# An antibody meets a ribosomal subunit interface protein

Our target is a ribosomal subunit interface protein from Echinimonadaceae: MNIEITCKTMPVTPSIREHISYAFSKLERLDVQLINPRVVIEKDGNDIMVEARILTPGNEIFAKANHENFQTATNRLVDKLKQQVIRHRGKQTTARTQAA

Our starting binder is an antibody Fv, numbered sequentially along each chain: VH: EVKLEESGGGLVQPGGSMKLSCAASGFSISDFDMDWVRQSPEKGLEWVAEITIINNRIAIHYAESVKGRFTVSRDDSKSSVYLQMNSLRAEDTGIYYCSGFNLFYWGQGTLVTVSA VL: QVVLTQSPGIMSASPGEKVTITCSASSSSPNMYWFQQKPGTSPKLWIYSTSYHLSGVPARFRGSGSGTSYSLTISRMEAEDAATYYCQQDSLSSKTFGGGTKLEIK

Folding the sequences together gives this model.
């Protein structure tokens, strides 16, 4: 998944890019096309804010998360994106994302 | 700086019980998915269970082979995840790993031997 | 429930030889993960999202595939590549590993 990542206050390090790329790979198992993912990182007081905007067929998903720890903020962000994908599939046909 | 350390393994008889612990440092376990994975020479790596958070709610999933016998729990104040194993069988023998962040971080493992 | 079948179970390769390890899924999978494990150590995530390297993974490794057919290729075998490799797939409520491929140096 190709992800556009920007940070207003510093360069995006290879470590930051790897962590975000890996975290977003969890969305791939939802069997949904993710188009032009964009992530913005910035300082928000003592926290790190991460936000993402992603296009899906017929929809756009957007989420924000904050935490003092970058990895935690990113994981919360991905969780929120995951729930938006599940909710939209729920409006159409829901049971398949919950089947195991 | 993330560290995971499993403990509580040992020798146990079939039908017995054992509780494994995984101590985590370098991150908040309340915000990460945590997994138990076991390994034996016969089966290689085998996923056992997951505890995660979705929309501030805990979600827990188990492999079919352990459903009803194993229970995952966590204690945020101790930064620890637990695996309670009941009704143990010989095929449960193996090294049990604690893993985090969708199998990115791994502990060193703790050996569980189920033998008469 | 997805079953992952790796082939071969064990193989040997000489230095410089091209190595290919395959992973077949019982049903279509959107991606594949690969782990490397050396004796006495924990598994390491090696490849994610089918083809993306973790930091420290040599460029000679290449993951590829789609649907039910995935592979891990080493373009030129090195002694340090001797290890067991596992493929791994996620679903929403479970995870599955392949049986592993033990790769030895000749």
């Amino acid at each position: 998944m190709n992800i556009e990542i920007t940070c207003k206050t510093m360069p995006v390090t290879p470590s930051i890019r790897e962590h975000i790329s890996y975290a977003f790979s969890k969305l791939e198992r939802l069997d949904v096309q993710l188009i032009n993912p964009r992530v913005v990182i910035e300082k928000d007081g003592n926290d790190i804010m991460v936000e993402a905007r992603i296009l899906t067929p017929g929809n756009e998903i957007f989420a924000k998360a904050n935490h003092e720890n970058f990895q935690t903020a990113t994981n919360r962000l991905v969780d929120k994106l995951k729930q938006q994908v599940i909710r939209h599939r729920g409006k159409q046909t829901t049971a398949r994302t919950q089947a195991a | 700086e993330v560290k995971l350390e499993e403990s509580g393994g040992g020798l146990v008889q079939p039908g017995g019980s054992m509780k494994l612990s995984c101590a985590a440092s370098g991150f908040s376990i309340s915000d990460f998915d945590m997994d138990w994975v076991r390994q034996s020479p016969e089966k290689g790596l085998e996923w056992v269970a997951e505890i995660t958070i979705i929309n501030n709610r805990i979600a827990i999933h188990y492999a079919e082979s352990v459903k009803g016998r194993f229970t995952v729990s966590r204690d945020d104040s101790k930064s620890s995840v637990y695996l309670q194993m009941n009704s143990l069988r010989a095929e449960d023998t193996g090294i049990y790993y604690c893993s985090g962040f969708n199998l990115f971080y791994w502990g060193q493992g703790t050996l569980v031997t189920v033998s008469a | 429930q997805v079953v992952l079948t790796q082939s071969p179970g064990i193989m040997s390769a000489s230095p410089g030889e091209k190595v290919t390890i395959t992973c077949s899924a019982s049903s279509s999978s959107p991606n594949m993960y690969w782990f490397q494990q050396k004796p006495g150590t924990s598994p390491k995530l090696w490849i994610y999202s089918t083809s993306y390297h973790l930091s420290g993974v040599p460029a000679r490794f290449r993951g590829s595939g789609s649907g039910t057919s995935y592979s891990l290729t080493i373009s030129r075998m090195e002694a340090e590549d001797a290890a067991t490799y596992y493929c791994q797939q996620d679903s929403l409520s479970s995870k599955t590993f392949g049986g592993g491929t033990k790769l030895e140096i000749k």

Every structure and outcome here comes from prediction, and nothing has been measured.

The site is mostly helical. Along the target's stretch from Glu18 to Arg29, Tyr22 is surrounded by heavy-chain Phe101, Asn102 and Phe104 and light-chain Tyr33, Leu45 and Tyr48. Nearby, target Lys26, Glu28 and Arg29 find polar partners. Another stretch, from target Gln71 to Gln83, meets the heavy chain's CDR-H1 and CDR-H2 loops. We compare each variant with the baseline, the best design so far.

## CDR-H3 and the light-chain loops

When you put three heavy-chain mutations into the binder, glycine 26 to aspartate, asparagine 102 to leucine and leucine 103 to serine, predicted affinity falls sharply. In the baseline, Asn102 lies against target Tyr22 and Lys26, and its backbone hydrogen-bonds to Tyr22. Gly26 only grazes target Asn69, as Leu103 does Tyr22. The variant has no reliable bound structure. Disturbing the loop beside Tyr22 is a plausible cause, but we cannot single out one mutation, and we keep none.

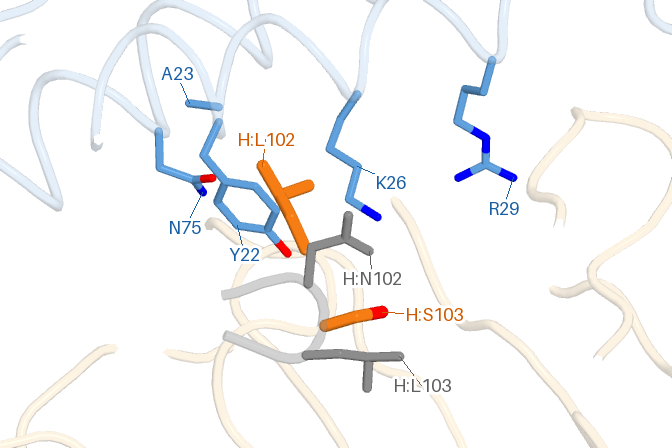
Heavy-chain asparagine 102 to leucine and leucine 103 to serine, with old side chains gray, new ones orange, and target residues including Tyr22 and Lys26 blue. Dashes in these pictures mark polar contacts in a single prediction; some don't hold up in repeat predictions, and the text doesn't count them.

The predicted effect of light-chain serine 49 to methionine on binding is strongly detrimental. This CDR-L2 serine hydrogen-bonds to target Glu28, and with methionine the antibody cannot be placed with any certainty. Methionine lacks the hydroxyl and probably needs more room than the site offers. Serine stays.

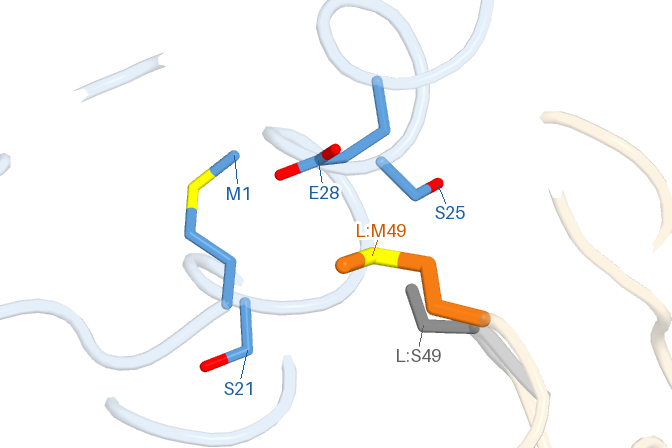
Light-chain serine 49 to methionine, with target Ser25 and Glu28.

If we change light-chain leucine 92 to aspartate, the antibody is expected to bind about as strongly. The leucine, in CDR-L3, brushes target Arg29, Leu30, Thr97 and Gln98. Aspartate brushes Arg29 and Arg89 without forming a salt bridge, which may be why its charge earns nothing. Light-chain Lys95 no longer sits near the like-charged Arg29, but that brings no evident gain, and the baseline stands.

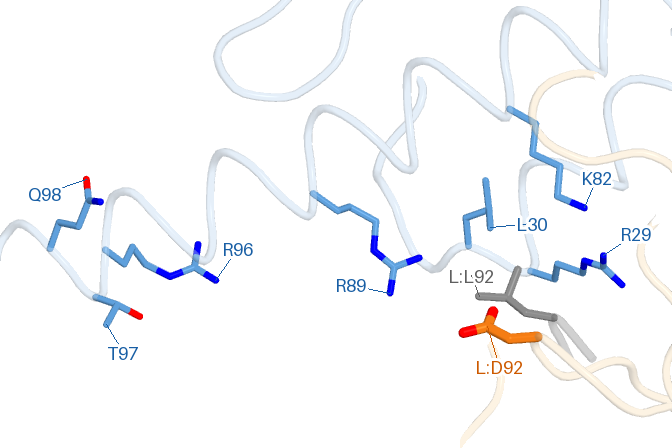
Light-chain leucine 92 to aspartate, with target Arg29, Leu30 and Arg89.

## Around target Tyr22 and out to the rim

When you mutate heavy-chain phenylalanine 101 to isoleucine, predicted affinity falls. The CDR-H3 ring rests against target His19, Tyr22 and Ala23, whereas isoleucine only just reaches Tyr22. Heavy-chain Asp31 also loses its packing against target Arg76. Being hydrophobic is apparently not enough here: the breadth of the ring seems to matter, so we keep it.

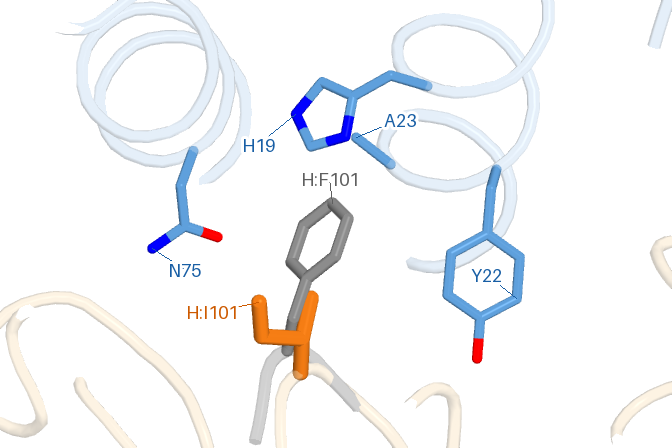
Heavy-chain phenylalanine 101 to isoleucine, with target His19, Tyr22 and Ala23.

The computed effect of light-chain tyrosine 33 to serine is roughly neutral. This CDR-L1 tyrosine leans on target Tyr22 and hydrogen-bonds to Ser25, while serine makes no lasting contact. Light-chain Tyr48 picks up packing against Ser25, which may compensate. So a residue can make good contacts and still be replaceable. With nothing gained, the baseline keeps its tyrosine.

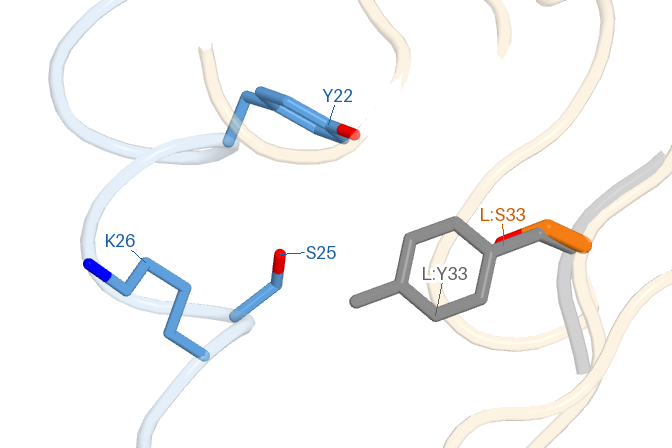
Light-chain tyrosine 33 to serine, with target Tyr22, Ser25 and Lys26.

If we change heavy-chain tyrosine 105 to lysine, the antibody is predicted to bind about as well. This CDR-H3 tyrosine only skims target Gln71, and lysine finds no stable partner. Heavy-chain Phe101 slips off target His19 and Ala23, and heavy-chain Asp31 stops packing against Arg76. The contacts don't explain why those losses cost so little. The baseline is unchanged.

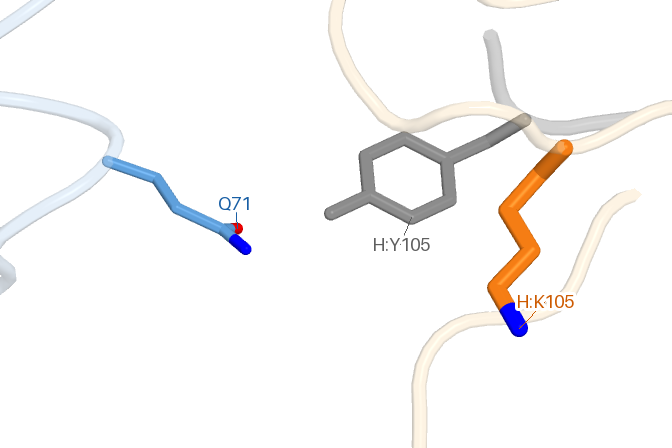
Heavy-chain tyrosine 105 to lysine, with target Gln71.

When you mutate light-chain tyrosine 48 to histidine, modelled affinity drops steeply. Although it belongs to the framework, this tyrosine lies against target Ser21 and Tyr22 and hydrogen-bonds to Ser21. With histidine, no convincing complex emerges. The smaller, more polar ring probably cannot do both jobs at once, and tyrosine stays.

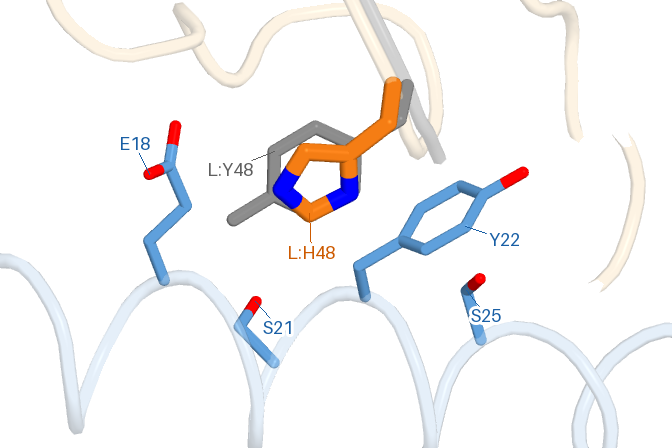
Light-chain tyrosine 48 to histidine, with target Ser21 and Tyr22.

The effect of light-chain serine 55 to alanine on predicted binding is about neutral. This CDR-L2 residue hydrogen-bonds to target Glu18 through its backbone, and alanine does the same, which likely makes the hydroxyl dispensable. Light-chain Tyr52 loses its packing against target Met1 at no clear cost. We stay with the baseline.

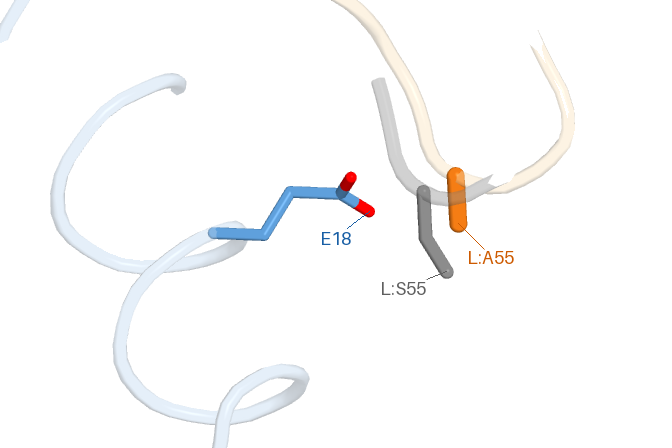
Light-chain serine 55 to alanine, with target Glu18.

## CDR-H1, CDR-L3 and the target's basic residues

If we combine heavy-chain phenylalanine 32 to tyrosine, heavy-chain tyrosine 105 to valine and light-chain lysine 95 to arginine, the antibody is expected to bind far less strongly. In the baseline, Phe32 rests on target Gln71 and Thr72, Tyr105 skims Gln71, and Lys95 sits near target Arg29. The variant gives no trustworthy structure to inspect. The added hydroxyl might crowd CDR-H1, and arginine retains a positive charge beside Arg29, but the effects cannot be separated. All three mutations are dropped.

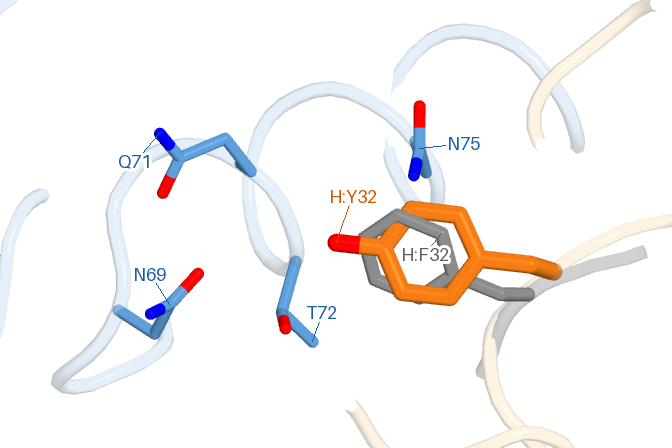
Heavy-chain phenylalanine 32 to tyrosine, with target Gln71 and Thr72.

When you mutate heavy-chain aspartate 33 to serine, predicted affinity falls a long way. The aspartate, in CDR-H1, forms a salt bridge with target Lys26. Serine is shorter and uncharged, and the variant has no well-defined binding mode. That suggests the charge pair anchors this arrangement, and we keep the aspartate.

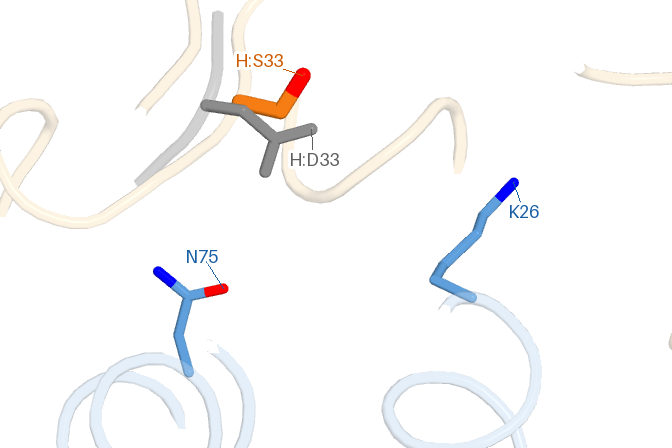
Heavy-chain aspartate 33 to serine, with target Lys26 and Asn75.

The predicted effect of light-chain serine 93 to tyrosine on binding is strongly favorable. The CDR-L3 serine has no consistent contact, and even tyrosine only grazes target Arg29. Elsewhere, heavy-chain Thr52 gains a hydrogen bond to target Lys82, and light-chain Asn31 settles against Glu28. Meanwhile, heavy-chain Asp31 and Phe32 lose packing against target Arg76 and Thr72, respectively. The larger side chain may adjust how the antibody sits, though its own contact hardly explains so large a gain. This variant becomes the baseline.

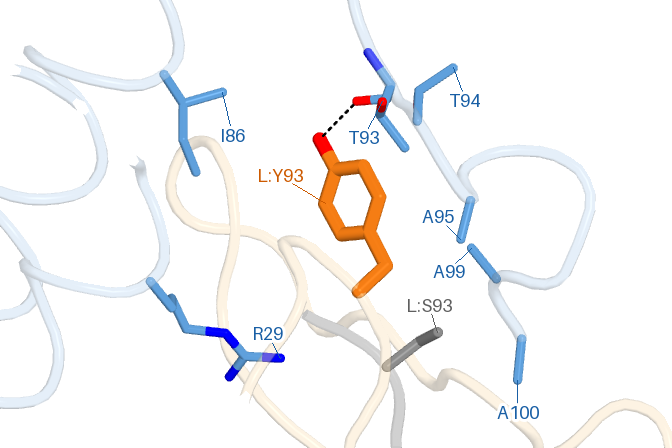
Light-chain serine 93 to tyrosine, with target Arg29 and Ile86.

If we now change heavy-chain aspartate 33 to serine on this new baseline, the antibody is predicted to bind much more weakly. Here the aspartate still pairs with target Lys26, but it also lies near the like-charged target Asp79. Serine again leaves no dependable complex, so any relief from repulsion seems outweighed by losing the salt bridge. Aspartate stays.

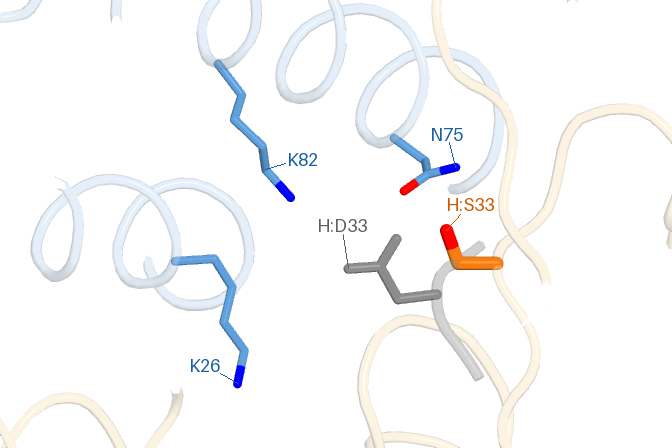
Heavy-chain aspartate 33 to serine, with target Lys26, Asn75 and Lys82.

## The flanks: CDR-H2, CDR-H1 and CDR-L2

When you put in heavy-chain isoleucine 54 to valine, heavy-chain asparagine 56 to glycine and light-chain leucine 54 to methionine, predicted affinity rises. In CDR-H2, isoleucine's packing against target Ile86 gives way to valine's light touch on Asp79 and Gln83, and glycine gives up asparagine's hydrogen bond to Gln83. The light-chain methionine rests on target Glu18, just as leucine does.

The antibody also shifts on the target. The backbones of heavy-chain Gly26 and Ser28 gain hydrogen bonds to target Asn69 and Thr72, respectively, and heavy-chain Phe32 regains Thr72. Heavy-chain Glu50 loses a salt bridge to target Arg29, while heavy-chain Asp33 leaves both Lys26 and Asp79. So the value of that Lys26 bridge appears to depend on how the antibody is seated. A trimmer CDR-H2 may permit the shift, but no mutation is tested alone. All three go forward.

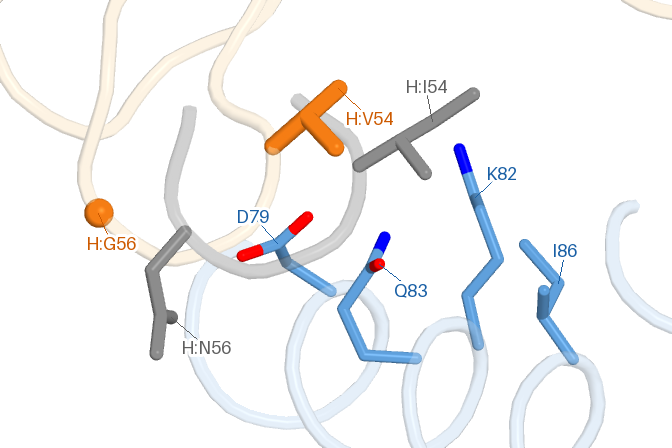
Heavy-chain isoleucine 54 to valine and asparagine 56 to glycine, with target Asp79, Gln83 and Ile86.

The computed effect of heavy-chain phenylalanine 32 to glutamine on binding is favorable. Phenylalanine lies against target Gln71 and Thr72; glutamine keeps the Gln71 packing and hydrogen-bonds to Thr72. Its heavy-chain neighbors adjust too: Phe27 meets target Gln71, Ser28 meets Asn69, and the Ser30 backbone bonds to Thr72, although Gly26 loses its bond to Asn69. A flexible amide seems to suit this polar patch better than a ring. That is compatible with the earlier tyrosine result, though other mutations cloud that comparison. Glutamine joins the baseline.

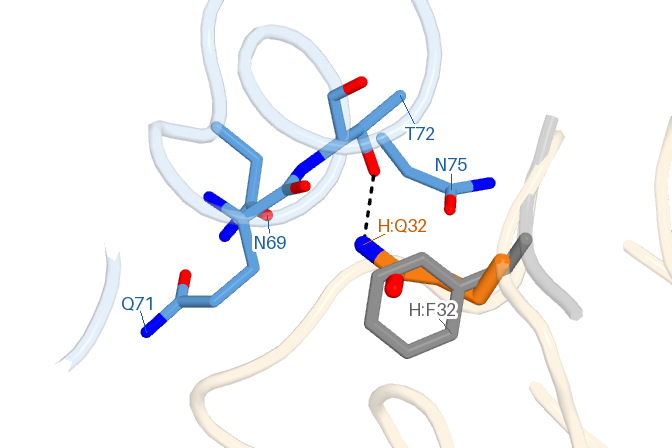
Heavy-chain phenylalanine 32 to glutamine, with target Asn69, Gln71 and Thr72.

If we change light-chain serine 49 to arginine, the antibody is expected to bind far less strongly. You might imagine serine's hydrogen bond to target Glu28 becoming a salt bridge, but no credible complex appears. Methionine and arginine both fare badly here, which points to limited space, whatever the charge. We keep serine.

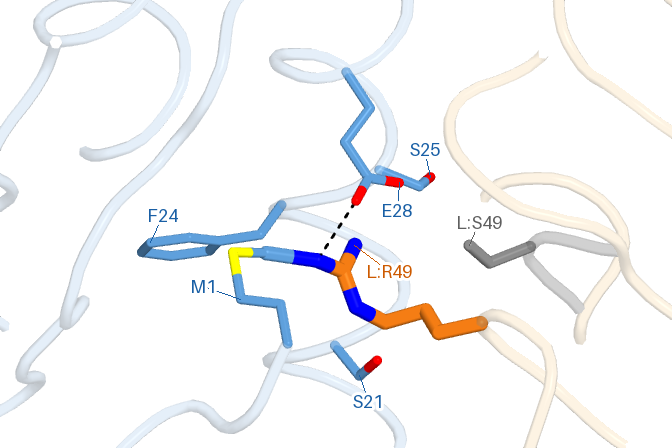
Light-chain serine 49 to arginine, with target Phe24, Ser25 and Glu28.

## The whole interface

The best design carries light-chain serine 93 to tyrosine and leucine 54 to methionine, with heavy-chain phenylalanine 32 to glutamine, isoleucine 54 to valine and asparagine 56 to glycine. It is predicted to bind far better than the start, through a confidently modelled interface.

Here is its sequence: VH: EVKLEESGGGLVQPGGSMKLSCAASGFSISDQDMDWVRQSPEKGLEWVAEITIVNGRIAIHYAESVKGRFTVSRDDSKSSVYLQMNSLRAEDTGIYYCSGFNLFYWGQGTLVTVSA VL: QVVLTQSPGIMSASPGEKVTITCSASSSSPNMYWFQQKPGTSPKLWIYSTSYHMSGVPARFRGSGSGTSYSLTISRMEAEDAATYYCQQDSLYSKTFGGGTKLEIK

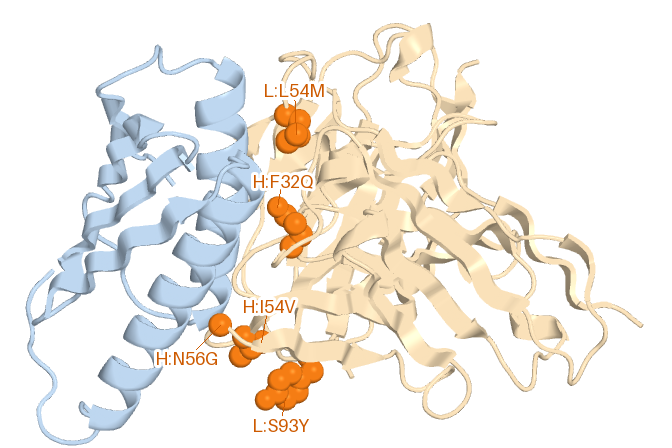
The final complex, with the target pale blue, the binder pale orange and side chains that differ from the start as orange spheres.

So what does this target want? The predictions favor broad aromatic rings around target Tyr22, especially heavy-chain Phe101 and light-chain Tyr48. They favor a small hydrogen-bonding side chain at light-chain 49, facing target Glu28, and a flexible amide at heavy-chain 32, facing target Gln71 and Thr72. They also appear to favor an acidic partner for target Lys26, supplied initially by heavy-chain Asp33 and in the final design by light-chain Asp90.

Toward the edges, they favor tyrosine at light-chain 93, for unclear reasons, and smaller residues at heavy-chain 54 and 56 together with methionine at light-chain 54. Light-chain 33, 55 and 92 and heavy-chain 105 each tolerate a mutation in the starting design, though Tyr105 ends up hydrogen-bonding to target His19 and Gln71 and may be less forgiving there.

The predictions argue against long side chains at light-chain 49, shrinking heavy-chain Phe101 or light-chain Tyr48, and removing the charge of heavy-chain Asp33 while it pairs with target Lys26.